# Fitting a minibinder to prefoldin subunit beta

How does a small protein grip long helices whose surfaces mix charged, amide and hydrophobic side chains? Polar groups that give up water need suitable partners, while hydrophobic groups need a close fit. Here a 78-residue minibinder meets that problem on prefoldin subunit beta from Thermoprotei. The structures and binding effects described, however believable, are computed rather than measured.

Target sequence: MAEQIPPELQNRIMHLQQLQNQLNMIRLQKQSVELELREVERVLRELQSIPANEILYKSLGHILVKTTKEKVEKELNERKEILELRLETLKRQEKHIETQFNDIRRKVTEELTKIYKVKQAS

Starting binder: SSSSSERQLAKILIQEAHQLFSLIEKLFKAIEKVKDEKDDKDDKDKDEKIISQLLEQIKDNLFVFILFLIIFILQFNP

Predicted structure:
Amino acid sequence: MAEQIPPELQNRIMHLQQLQNQLNMIRLQKQSVELELREVERVLRELQSIPANEILYKSLGHILVKTTKEKVEKELNERKEILELRLETLKRQEKHIETQFNDIRRKVTEELTKIYKVKQAS
Amino acid sequence: SSSSSERQLAKILIQEAHQLFSLIEKLFKAIEKVKDEKDDKDDKDKDEKIISQLLEQIKDNLFVFILFLIIFILQFNP
């Protein structure tokens, strides 16, 4: 007995789900990078109100290590640049997969519409 | 053979449902974070953008879930 949904359409729907899983993973990574970037930017803003010669302490888990405002700002700006590059890469990957997802979604929607119209006419 | 296809389809439906619940949980956490933010407009704008992105992602995942549900009904409910 032939299936009511053509096998090629079923394969496209399976491909759509695979693309969605890829998008979900990329978006999780992107959100993680965005959250760290926001925290780095917040700390850089907070440092603006601290005098240049103030002694600061950096947490290394179980210990606090003495540092300077200048050192912290340099490290955070370098981290910010790395995070911005990672975010740009993730945005490009997301856009690429979104384009494929939207193309297949459009094709699936068109095929389902044809099937519905054929069933209505018979 | 239809038993194997039915199990595969049910597995996919469960996976899609779990993904939807995860996205909804993240949405509620993001909404709570916006409620707790006070005077930092930049942080509030960024969190509201995250909320909008989560809503769009939920919409896309719901679309895929509904497609698989339709296949399941049409193939295994003649």

Every edit is made to the binder, and each trial is compared with the parent, the best design so far.

## 1. D60E and I71A

What do D60E and I71A do in the binder's second helix? Predicted binding is greatly improved, and both edits are kept. The start has no reliable pose, but now E60 forms a salt bridge with target R27 and rests against target F101, while A71 meets target L112. This trial cannot divide the credit.

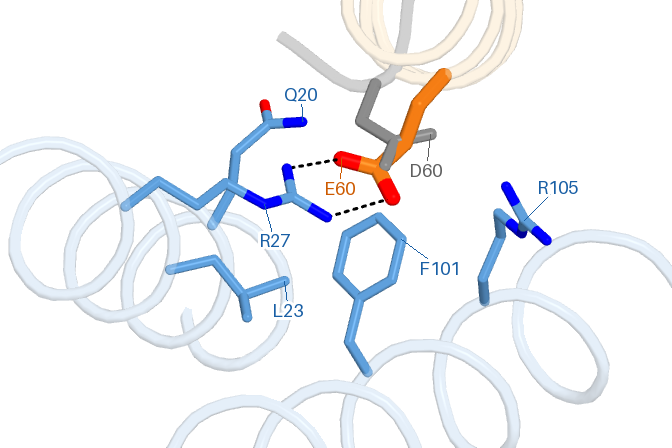
D60E near target R27 and F101, with the old side chain gray, the new one orange and target residues blue. Each close-up shows one of several predicted models, with close polar atoms joined by dashes; the text counts only contacts that most of the models share.

## 2. E60D

What if E60D restores the aspartate alone? The design ranks far lower. D60 pairs with target R27 and R105 but no longer touches target F101. Glutamate's extra methylene therefore seems to matter more than an additional charged partner.

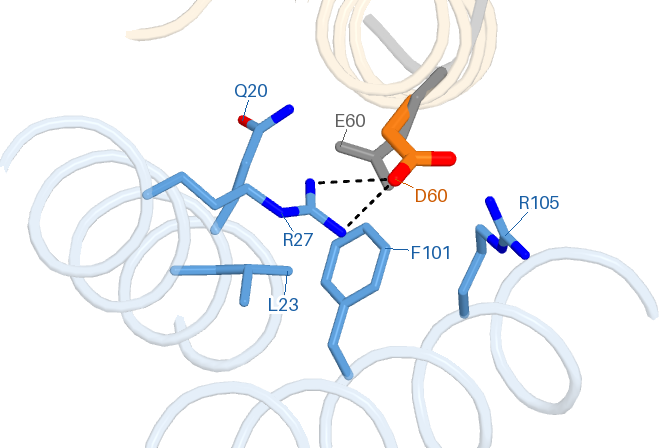
E60D beside target R27, F101 and R105.

## 3. A71F

How does an aromatic ring fare, through A71F? Predicted affinity decreases sharply. F71 leaves target L112 for target I5, Q10 and I13, and binder L74 loses target I115. The ring probably cannot fit where the methyl group sat.

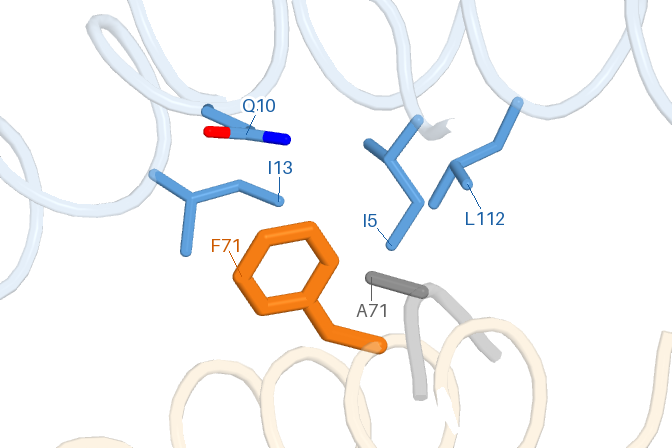
A71F among target I5, Q10, I13 and L112.

## 4. K46Q

Does removing a charge with K46Q matter? Predicted binding is essentially unchanged, so the parent stays. Q46 still lies against target R38 and avoids lysine's like-charge encounter with target R45. Binder D47 loses its salt bridge to target R38, perhaps offsetting that relief.

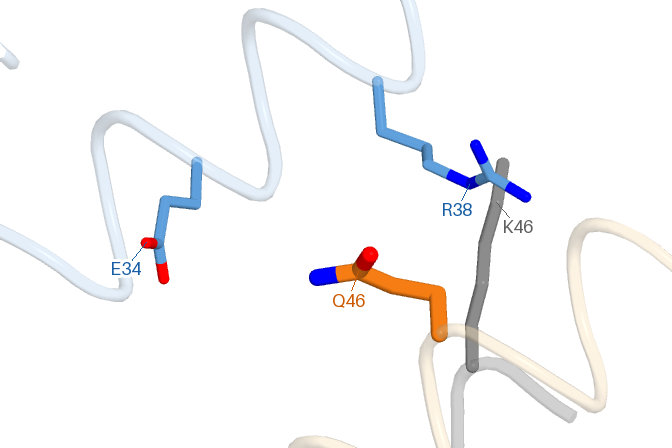
K46Q near target E34 and R38.

## 5. N61Q and A71N

What follows from N61Q with A71N? Predicted binding is greatly reduced. Q61 retains the hydrogen bond to target Q20, but N71 trades target L112 for target I5, and the pose shifts. An amide may suit that hydrophobic spot poorly, though either edit could be responsible.

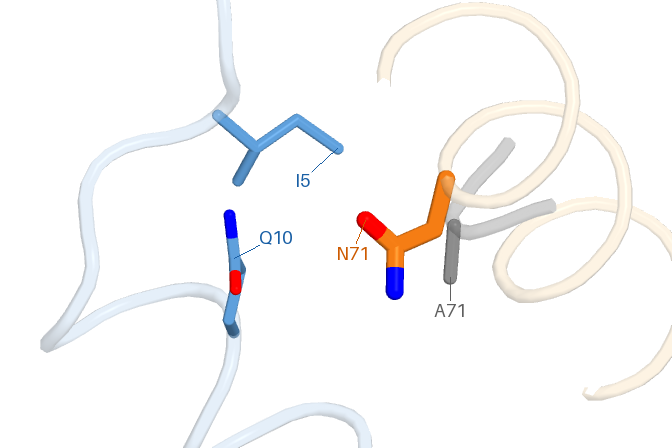
A71N near target I5 and Q10, with the old binder laid onto the new pose.

## 6. K46Q and E60Q

And K46Q together with E60Q? The design ranks about level with the parent, which remains. Q46 behaves as before, while Q60 replaces the salt bridge to target R27 with a hydrogen bond and keeps touching target F101. Length, then, appears more important than charge at 60.

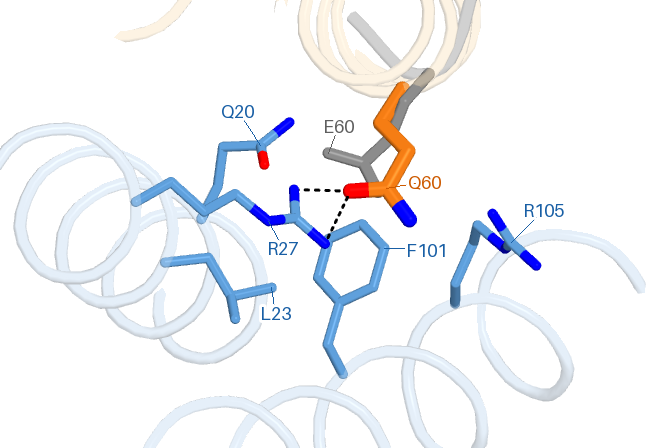
E60Q near target R27 and F101.

## 7. F63E

What happens when F63E exchanges a ring for an acid? Predicted affinity increases, making this the new parent. F63 lay against target R105, whereas E63 forms a salt bridge with it. Binder N61 also gains a hydrogen bond to target N24. The benefit could come from adding the charge or from removing the ring.

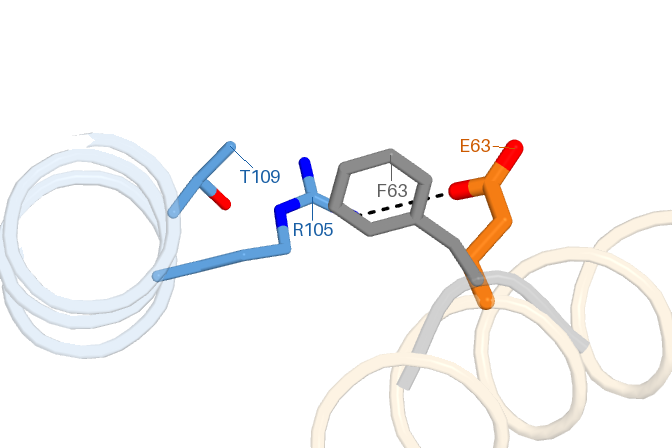
F63E beside target R105 and T109.

## 8. S3H and L9N

How does the first helix respond to S3H and L9N? Predicted binding is reduced. Neither side chain at 3 holds a lasting contact. N9 gives up leucine's packing against target I13 for a hydrogen bond to target Q10, which binder S5 no longer bonds with. That exchange is the likelier cause.

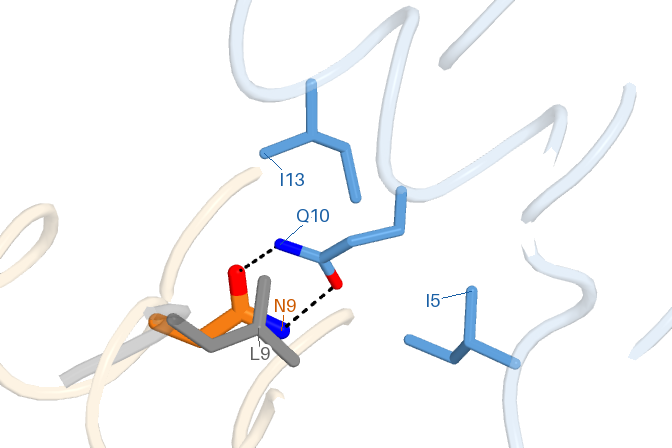
L9N near target Q10 and I13.

## 9. I12L and A71P

What about I12L with A71P? This design ranks far below the parent. L12 keeps target Q17 but loses target M14. P71 still touches target L112, yet binder Q75 loses its hydrogen bond to the backbone of target I5. Proline may distort the helix, although its effect is not isolated.

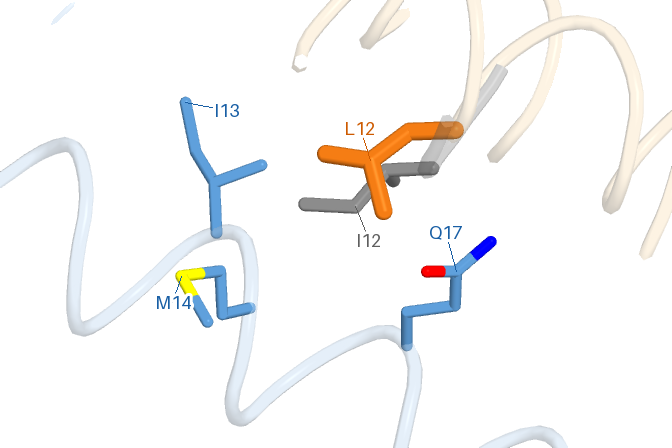
I12L beside target I13, M14 and Q17.

## 10. N61L

What does N61L, an edit of similar size but different polarity, do? Predicted affinity falls steeply. N61 pressed against target Q20 and hydrogen-bonded to target N24; leucine only grazes the former and cannot bond with the latter. These target amides apparently favor a polar partner.

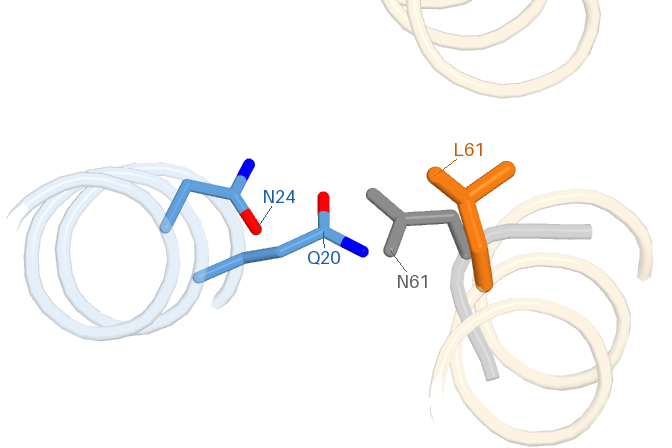
N61L near target Q20 and N24.

## 11. D43R and K46D

What comes of reversing charges with D43R and K46D? Predicted binding is improved, and both edits join the parent. D43 had no stable partner, but R43 pairs with target E39, despite lying near the positive target R42. D46 keeps lysine's contact with target R38 and adds a salt bridge to target R42. Better charge matching plausibly explains the joint gain.

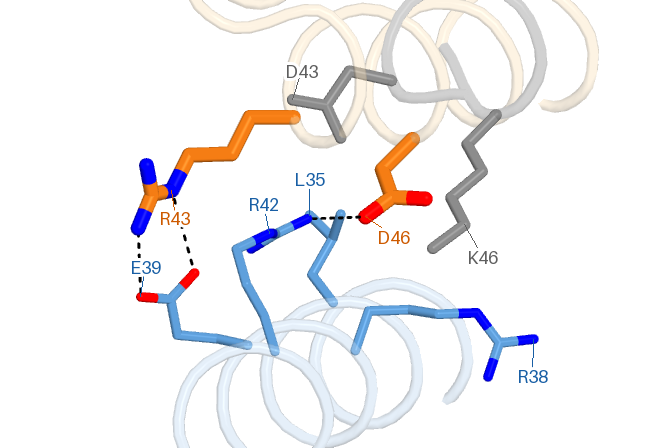
D43R and K46D near target R38, E39 and R42.

## 12. D42E and Q57E

How do D42E and Q57E fare together? The design ranks much lower. E42 preserves the salt bridge to target R45, and E57 lies along target R27 as glutamine did. These contacts do not explain the drop, though binder Q19 and K26 lose their respective hydrogen bond to target N24 and contact with target L28.

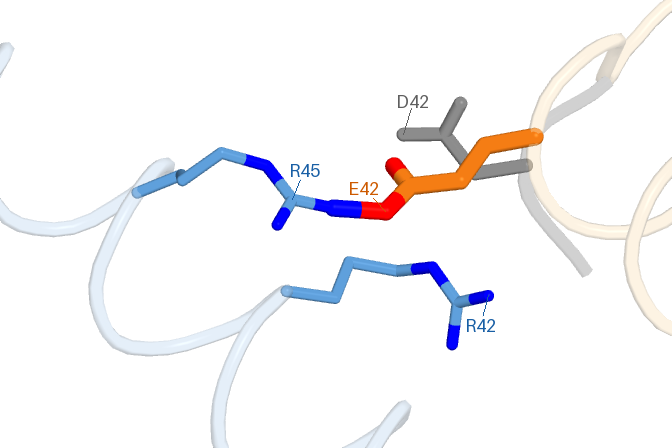
D42E beside target R42 and R45.

## 13. S2V and E63A

What changes with S2V and E63A? Predicted binding is about the same, and the parent stands. V2 loses a marginal contact with target Q4, and A63 loses the salt bridge to target R105. That bridge seems dispensable, so trial 7 may have gained mainly by removing phenylalanine.

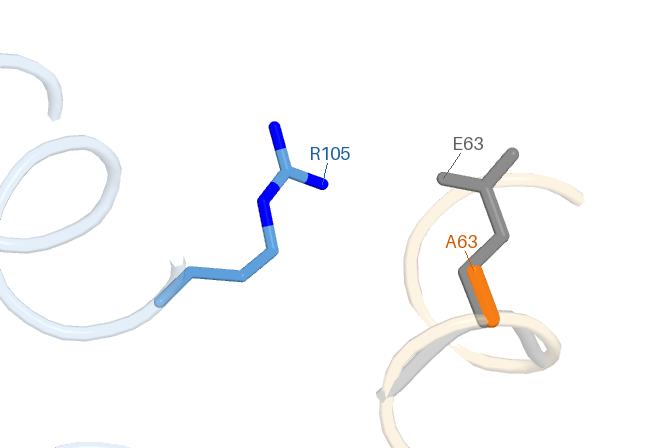
E63A beside target R105.

## 14. S2K and Q57E

What if S2K accompanies Q57E? Predicted affinity decreases greatly. K2 merely brushes target E3 and Q4, while E57 stays against target R27 without forming a salt bridge. Binder Q19 and K26 suffer the same losses as in trial 12, pointing to the shared edit, Q57E.

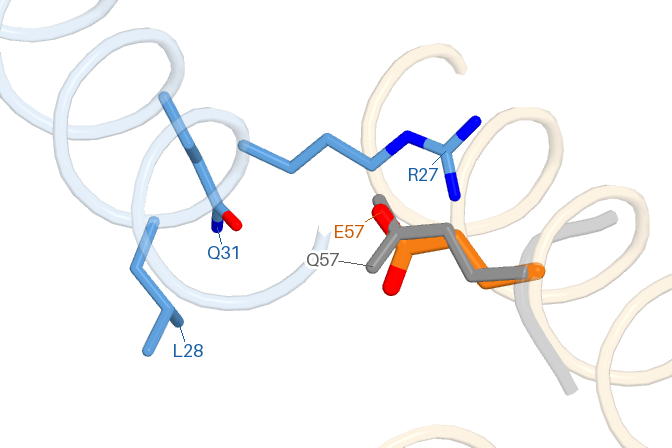
Q57E near target R27, L28 and Q31.

## 15. I12S and N61S

Where do I12S and N61S lead? Predicted binding is strongly reduced. S12 hydrogen-bonds to target Q17 but abandons isoleucine's packing against target I13 and M14. S61 hardly reaches target Q20 and loses target N24. Both serines may be too short, and their effects cannot be separated.

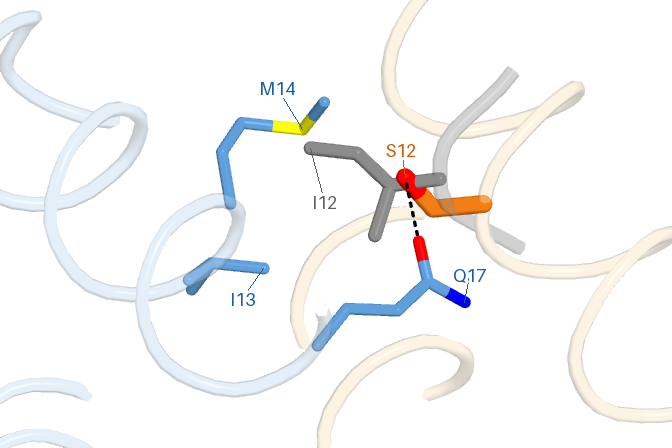
I12S near target I13, M14 and Q17.

## 16. I12L and L67D

What is the effect of I12L with L67D? The design ranks lower. L12 keeps target M14 and Q17 but loses target I13. D67 hydrogen-bonds to target T109, where leucine packed, and touches target L112. A charge beside that hydrophobic residue may be costly, though either edit could contribute.

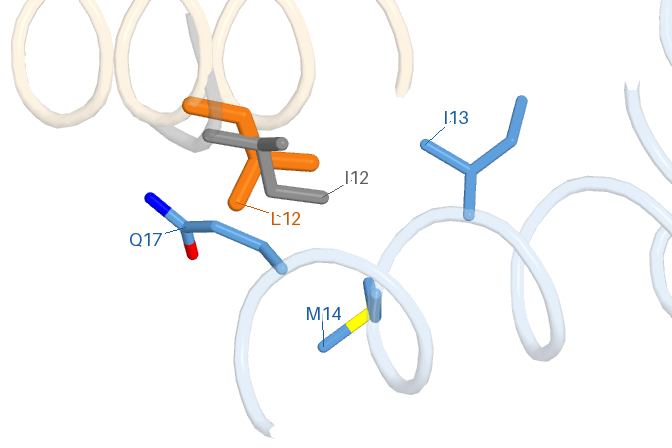
I12L among target I13, M14 and Q17.

## 17. Q53L and L67F

How about Q53L and L67F? Predicted affinity decreases drastically. In the parent, Q53 rests against target Q31 and L67 against target T109; now no trustworthy pose emerges. Lost polarity at 53 or crowding at 67 could be responsible, but no contacts are available to decide.

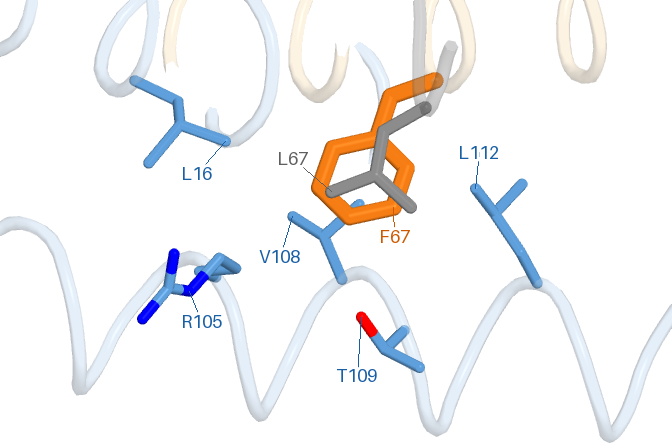
L67F with target L16, R105, T109 and L112.

## 18. E16Q

Does neutralizing an acid with E16Q make a difference? Predicted binding is effectively unchanged, and the edit is not kept. Both side chains only skim target Q17 and Q20, so this charge probably contributes little.

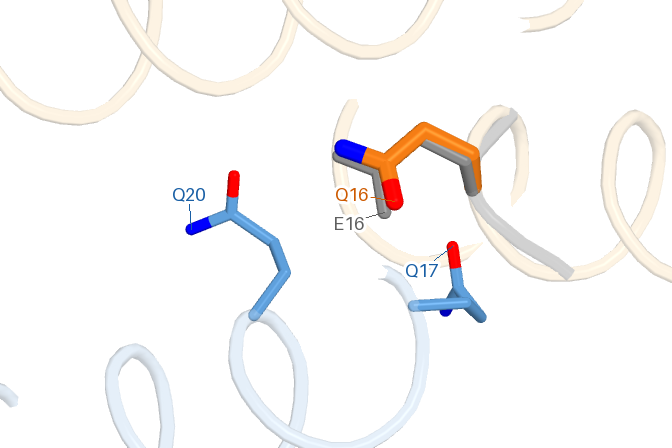
E16Q near target Q17 and Q20.

## 19. D42E

What does D42E do alone? It ranks about even with the parent, which is retained. E42 keeps the salt bridge to target R45 and adds one to target R42, without evident benefit. This strengthens the inference that Q57E caused the drop in trial 12.

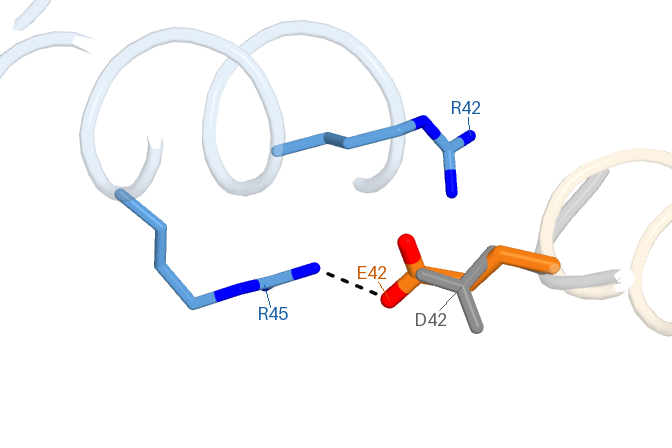
D42E near target R42 and R45.

## What this target wants

The best design comes from trial 11 and ranks far above the start, carrying D43R, K46D, D60E, F63E and I71A.

Final binder: SSSSSERQLAKILIQEAHQLFSLIEKLFKAIEKVKDEKDDKDRKDDDEKIISQLLEQIKENLEVFILFLIAFILQFNP

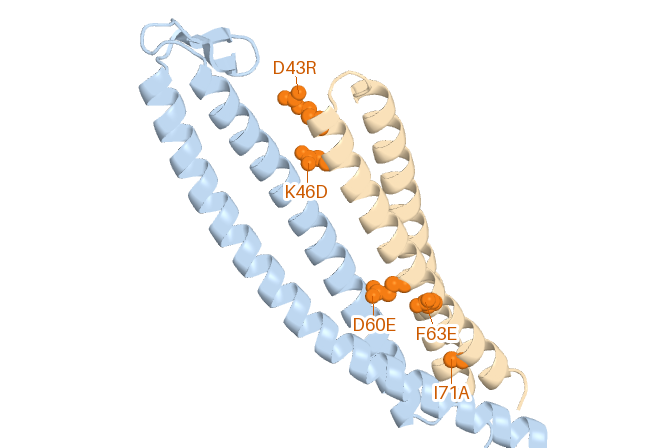
The final complex, with the target pale blue, the binder pale orange and side chains that differ from the start as orange spheres.

The predictions most clearly favor particular fits along the binder's second helix. Position 60 needs the reach of glutamate or glutamine to span target R27 and F101. Position 61 favors asparagine against target Q20 and N24, and position 71 favors a small alanine against target L112. Arginine at 43 and aspartate at 46 together complement target E39 and R42, while glutamate or alanine serves at 63.

Evidence from paired edits also favors keeping binder L9 and I12 against the patch around target I13, L67 against target T109, and neutral Q57 along target R27.

The predictions argue against aspartate at 60, leucine at 61, bulk at 71 and, by inference, an acid at 57. On this target, an extra salt bridge does not reliably raise predicted affinity, especially when it comes at the cost of close packing.